Designing a minibinder for an Actinomycetes ABC-2 type transport system ATP-binding protein

The target is an ABC-2 type transport system ATP-binding protein from Actinomycetes.

Target sequence: MVAMIEVHELTKRFGPVTALDRLSFQVRPGQVTGFLGPNGAGKSTALRIILGLHRATSGEALIGGRRYDQIKHPLHEVGAVLDADAAHPGRTARNHLACLARTHRIGSGRVDAVLDQVDLATVADRRVGTYSLGMRQRLGIAAALLGDPAVIVLDEPVNGLDATGIRWIRSLLRDLAEQGRTVLLSSHLMSEMAVTADHILIISAGRLREDVAMDEVRDSLEDFYLGAL

Starting binder sequence: DDDNYDFWDEIVIELIDELIEEDEEDDIFLYASYRESDNYVVEKIRFGDKVYLFAFKKDSGEYVERVEDGVEDDDEVFEEFIEELDN

Every structure and binding change described here is a computed prediction, not a measurement.

Would the binder edits Y5->F, I13->L, E43->R and E72->Q disrupt binding to the target? Yes, predicted binding falls, so the starting sequence remains the working design. In its first helix, Y5 rests against target H88 and G90, and I13 against target C99. Binder E43 and E72 form salt bridges with target R91 and R55, respectively. The variant cannot be placed reliably, but it removes both acids and risks setting one arginine against another, so poorer charge matching is a plausible cause.

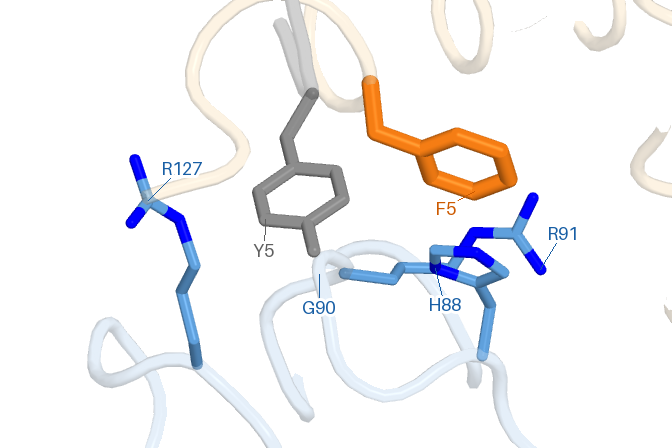
Binder edit Y5->F is shown with the old side chain in gray, the new one in orange, and target H88, G90, R91 and R127 in blue. Each close-up shows one of several predicted models, with close polar atoms joined by dashes; some don't hold up in repeat predictions, and the text doesn't count them.

Frankly, are D2->M, Y5->D, A32->S and Y34->Q bad news for binding? Yes, modelled binding suffers, and the edits are dropped. Binder D2 pairs with target R127, which methionine cannot do, and A32 grazes target A86. Binder Y5 and Y34 cover much of the target loop from D85 to G90. The new contacts are uncertain, though losing both aromatic rings may leave this loop less well covered.

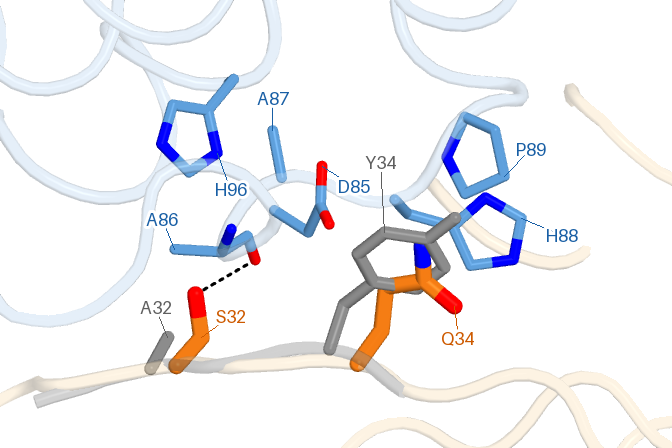
Binder edits Y34->Q and A32->S appear with target D85, A86, A87, H88 and P89.

Relative to the working design, is the variant with E25->K, R46->A, E72->Q and D75->N a tighter or a looser binder? Looser, by prediction, and it is set aside. Binder E25 has no lasting contact, and R46 only brushes target G52 and L53. Binder E72 and D75, however, pair with target R55 and R48. Their amide replacements keep the shape but lose the charge, which could explain the result, although the variant has no dependable bound structure.

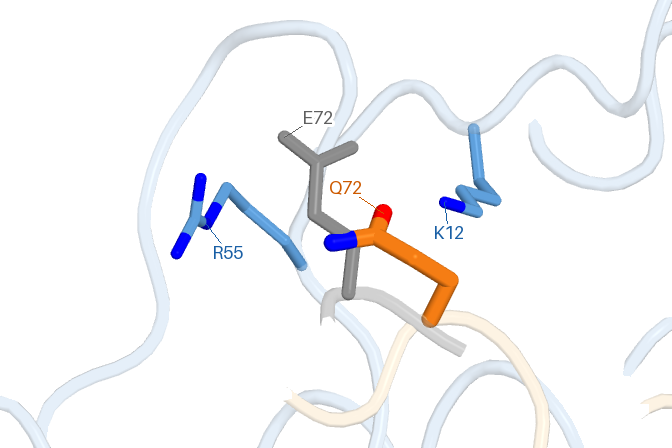
Binder edit E72->Q is overlaid on the earlier design's pose, with target K12 and R55.

If I20->H were made, would you call the result a stronger or weaker binder? Stronger, as computed, and it becomes the working design. In the binder's first helix, I20 leans against target R102 and T103. Histidine keeps the contact with T103, hydrogen bonds to the backbone of both residues, and also touches and hydrogen bonds to target R105. This lone edit earns the credit, probably because the ring supplies both a contact surface and polar atoms that isoleucine lacks.

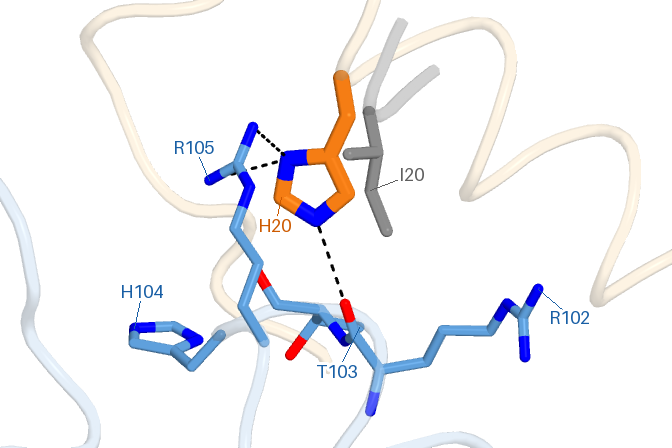
Binder edit I20->H is shown with target R102, T103, H104 and R105.

Would D2->Y, I16->M, I28->F and D73->A make the binder better? Probably not; it is predicted to be worse, and the working design stands. Binder D2 pairs with target R127, and I16 nestles among target C99, R102 and T103. In the binder's loops, I28 hydrogen bonds through its backbone to target H104, while D73 skims target F14, L53 and H54. Lost charge or a poorer fit might be responsible, but the variant's placement is too uncertain to tell.

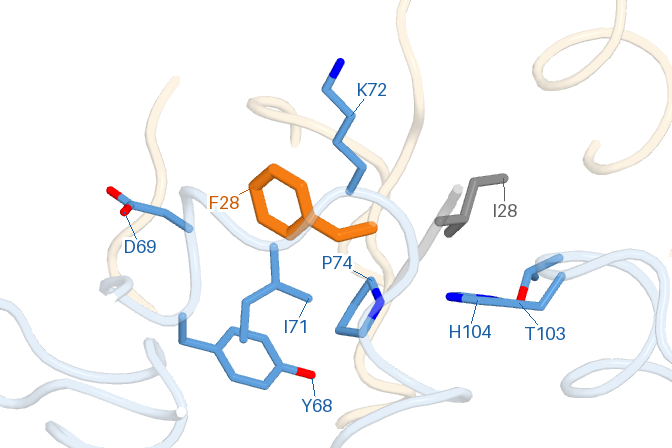
Binder edit I28->F is shown with target Y68, K72, P74, T103 and H104.

Say D2->E, D6->E, F29->S and Y34->I go into the binder. Gain, loss, or no real change in binding? A predicted gain, and all four carry forward. On the binder's first strand, I34 keeps tyrosine's contacts with target D85, A87 and H88, trades P89 for A86, and makes a backbone hydrogen bond with D85. Binder loop residue F29, by now lying against target Y68, P74 and L75, becomes a serine that hydrogen bonds to Y68, and binder Y31 gains a bond to the same tyrosine. These additions may outweigh the salt bridges to target R127 that are lost when binder positions 2 and 6 lengthen.

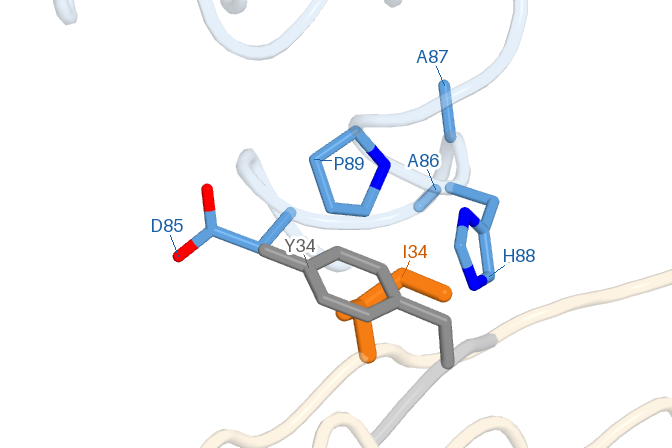
Binder edit Y34->I is shown with target D85 through P89.

Would N4->L, W8->Q, D27->E and I34->T disrupt binding? Yes, predicted binding is severely disrupted, and the variant is discarded. Binder N4 has no stable partner, but W8 and I34 both meet target H88. Binder D27 ties its loop to target K72, H73, H104 and R105. No trustworthy complex emerges for the variant. One possibility is that the more polar glutamine and threonine cover H88 poorly, though no edit can be blamed alone.

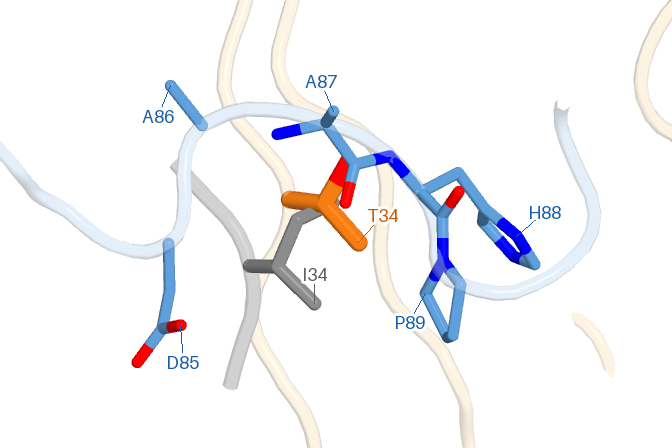
Binder edit I34->T is superimposed on the earlier design's pose, with target D85 through P89.

In plain terms, are D27->E, L30->I, Y31->E and E36->N bad news? No, good news: modelled binding rises, and this becomes the working design. The binder shifts on the target. Along its first strand, N36 hydrogen bonds to the backbone of target D85 and A87, where glutamate only grazed P89. Binder E31 leaves target L53, keeps the hydrogen bond to Y68, and settles against Y68 and P74, while binder I30 retains target T103 but loses L100. Binder E27 gives up the aspartate's network for a faint contact with target K72, and S29 loses its bond to target Y68, although D26 gains bonds to target H73. The amide at position 36 suits exposed backbone and may help offset the losses.

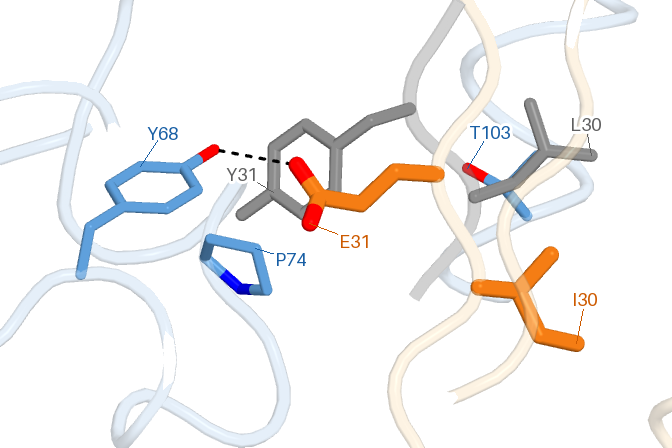
Binder edits Y31->E and L30->I appear with target Y68, P74 and T103, with the old binder laid onto the new pose.

Against the working design, is the variant with D9->N, E72->D, D74->E and F78->L tighter or looser? Tighter, in the prediction, and all four edits are kept. In a binder loop, the shorter D72 forms a salt bridge with target R55, which E72 by now scarcely contacts. Binder N9 replaces a salt bridge to target R91 with a hydrogen bond. In the binder's second helix, position 74 keeps its backbone bond to target L53, and position 78 still makes no lasting contact. Binder E27 also gains a salt bridge with target K72, so better placed charges are a reasonable explanation.

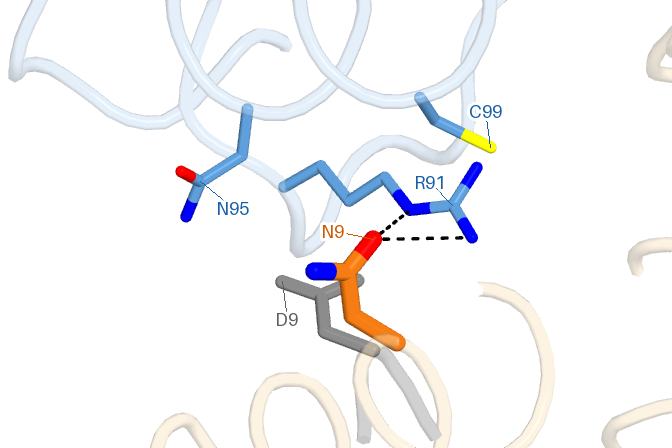
Binder edit D9->N is shown with target R91, N95 and C99.

If V12->I were made, would the binder be stronger or weaker? Neither; computed binding is comparable to before, and V12 stays. Both side chains, on the binder's first helix, only brush target R91 and C99, so the extra carbon apparently adds little. Binder Y5 loses contact with target R127 at no evident cost.

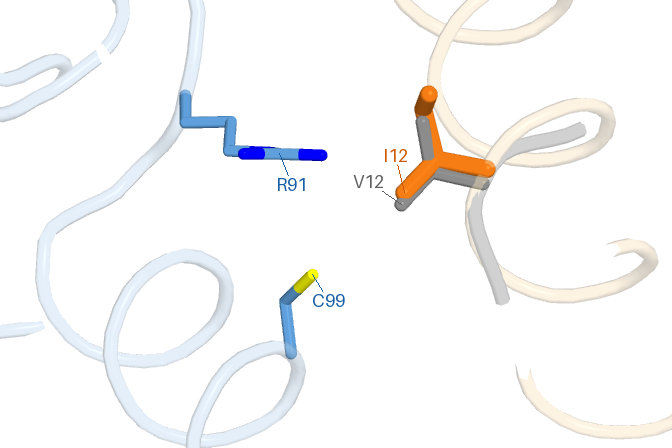
Binder edit V12->I is shown with target R91 and C99.

Would Y5->E, E31->D, A32->V and I34->V make the binder better? Probably not; it looks far worse in the model and is rejected. Binder E5 gains a salt bridge with target R127 but loses the ring's contact with H88. Binder D31, perhaps too short, loses target Y68 and P74. Binder V32 makes firmer contact with target T103, and V34 keeps isoleucine's partners. Positions 5 and 31 are therefore the likelier sources of trouble, though neither is tested alone.

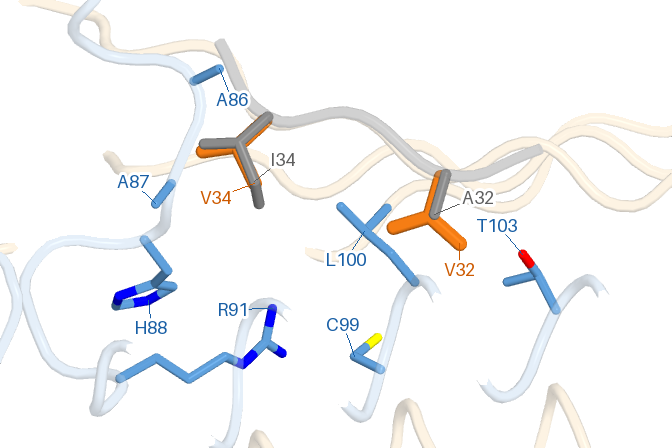
Binder edits I34->V and A32->V appear with target A86, A87, H88, L100 and T103.

Say I16->L, S29->A, E43->G and D72->E are introduced. Gain, loss, or no real change? A large predicted loss, so none is kept. Beforehand, binder I16 lies against target R102 and T103, S29 touches target K72 and P74, and E43 and D72 pair with target R91 and R55. The variant's contacts cannot be assigned with confidence. Glycine cannot keep the salt bridge and may also destabilize the binder's second strand.

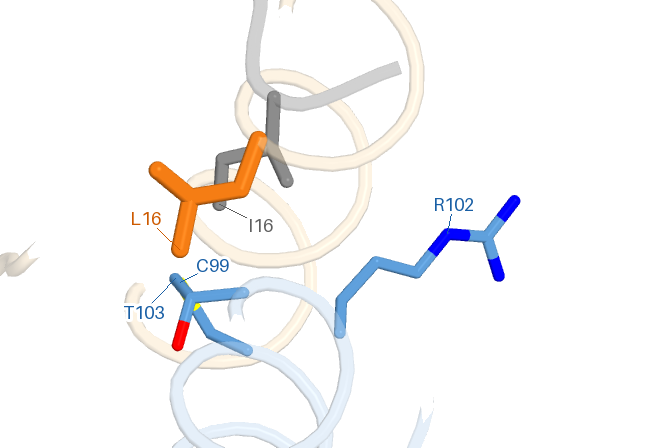
Binder edit I16->L is overlaid on the earlier design's pose, with target C99, R102 and T103.

Would E43->D disrupt binding? Yes, predicted binding drops sharply, and E43 stays. Aspartate still forms the salt bridge with target R91, so the local contacts do not explain the result. Elsewhere, binder D73 loses contacts with target H54 and R55, and binder D75 loses its hydrogen bond to H54. Reaching R91 with a shorter side chain may tug that other patch out of position.

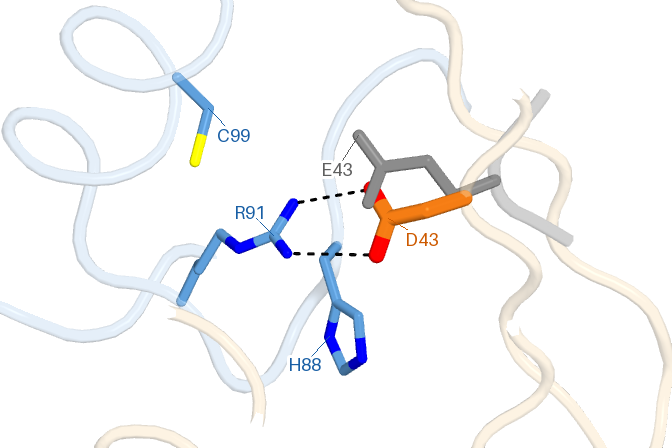
Binder edit E43->D is shown with target H88, R91 and C99.

Honestly, are N9->D, D26->G, S29->N and D72->E bad news for binding? Yes, modelled binding suffers greatly, and the working design is unchanged. Binder D9 regains its salt bridge with target R91 and bonds to N95, while binder N29 bonds to the backbone of target I71 and H73. However, binder positions 26 and 72 lose their salt bridges with target R105 and R55, and E31 loses target Y68 and P74. The new bonds appear not to repay those losses.

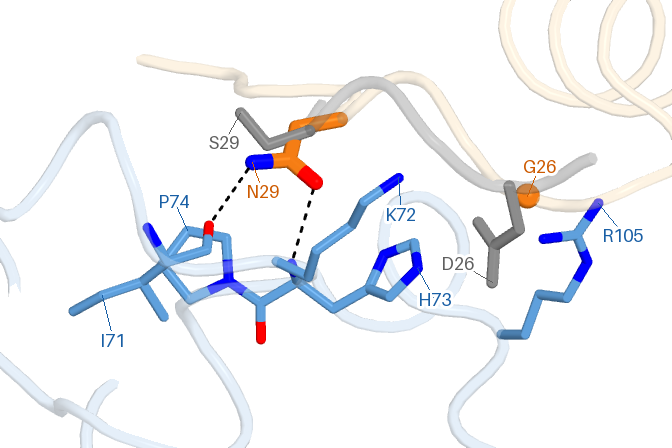
Binder edits S29->N and D26->G appear with target I71, K72, H73, P74 and R105.

Relative to the working design, is the E74->K variant tighter or looser? It is predicted to be much looser, so E74 stays. The backbone hydrogen bond to target L53 disappears, as do bonds from binder D73 and D75 to target R55 and H54. Lysine has the same backbone atoms, so the effect is presumably indirect: a positive charge may be unwelcome in a segment that binds near target K12, R48 and R55.

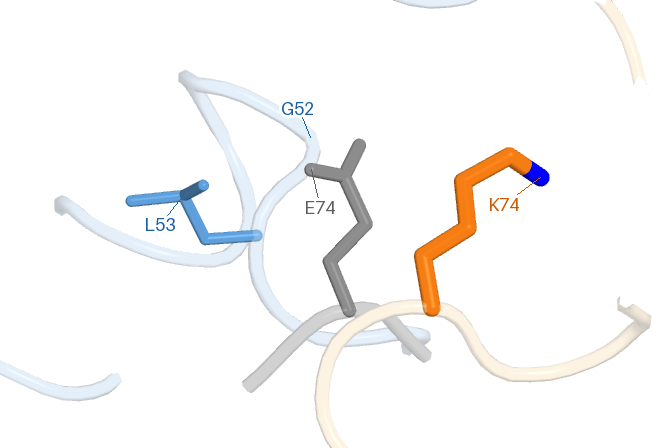
Binder edit E74->K is shown with target G52 and L53.

The best design overall is predicted to bind far better than the start. It carries D2->E, D6->E, D9->N, I20->H, D27->E, F29->S, L30->I, Y31->E, Y34->I, E36->N, E72->D, D74->E and F78->L.

Final binder sequence: DEDNYEFWNEIVIELIDELHEEDEEDEISIEASIRNSDNYVVEKIRFGDKVYLFAFKKDSGEYVERVEDGVDDEDEVLEEFIEELDN

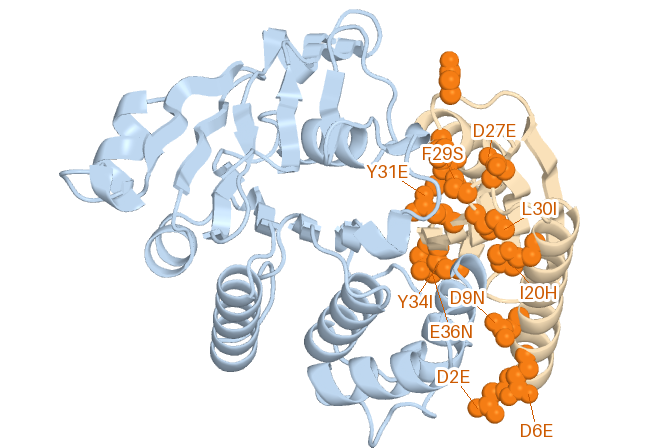
The final complex shows the target in pale blue and the binder in pale orange, with side chains that differ from the start as orange spheres.

The predictions favor a binder that meets this target's basic surface with acids of suitable length. Binder D17 pairs with target R102, D26 with R105, E27 with K72 and E43 with R91, while the acidic run from D72 to D75 engages target K12, R48 and L53 through R55. Single edits give the clearest support to glutamate over aspartate at binder position 43, glutamate over lysine at 74, and histidine over isoleucine at 20.

Less certainly, since the evidence comes from grouped edits, the predictions favor aromatic Y5 and nonpolar I34 around target H88, and isoleucines at binder positions 13, 16 and 30 against the target helix spanning C99 to T103. They also favor a small polar S29, an E31 long enough to reach target Y68, and an amide at 36 for the target's loop backbone. They disfavor neutralizing or reversing the acids at 43 and 72 to 75, and stripping cover from target H88. Even swaps between aspartate and glutamate call for care, since reach appears to matter alongside charge.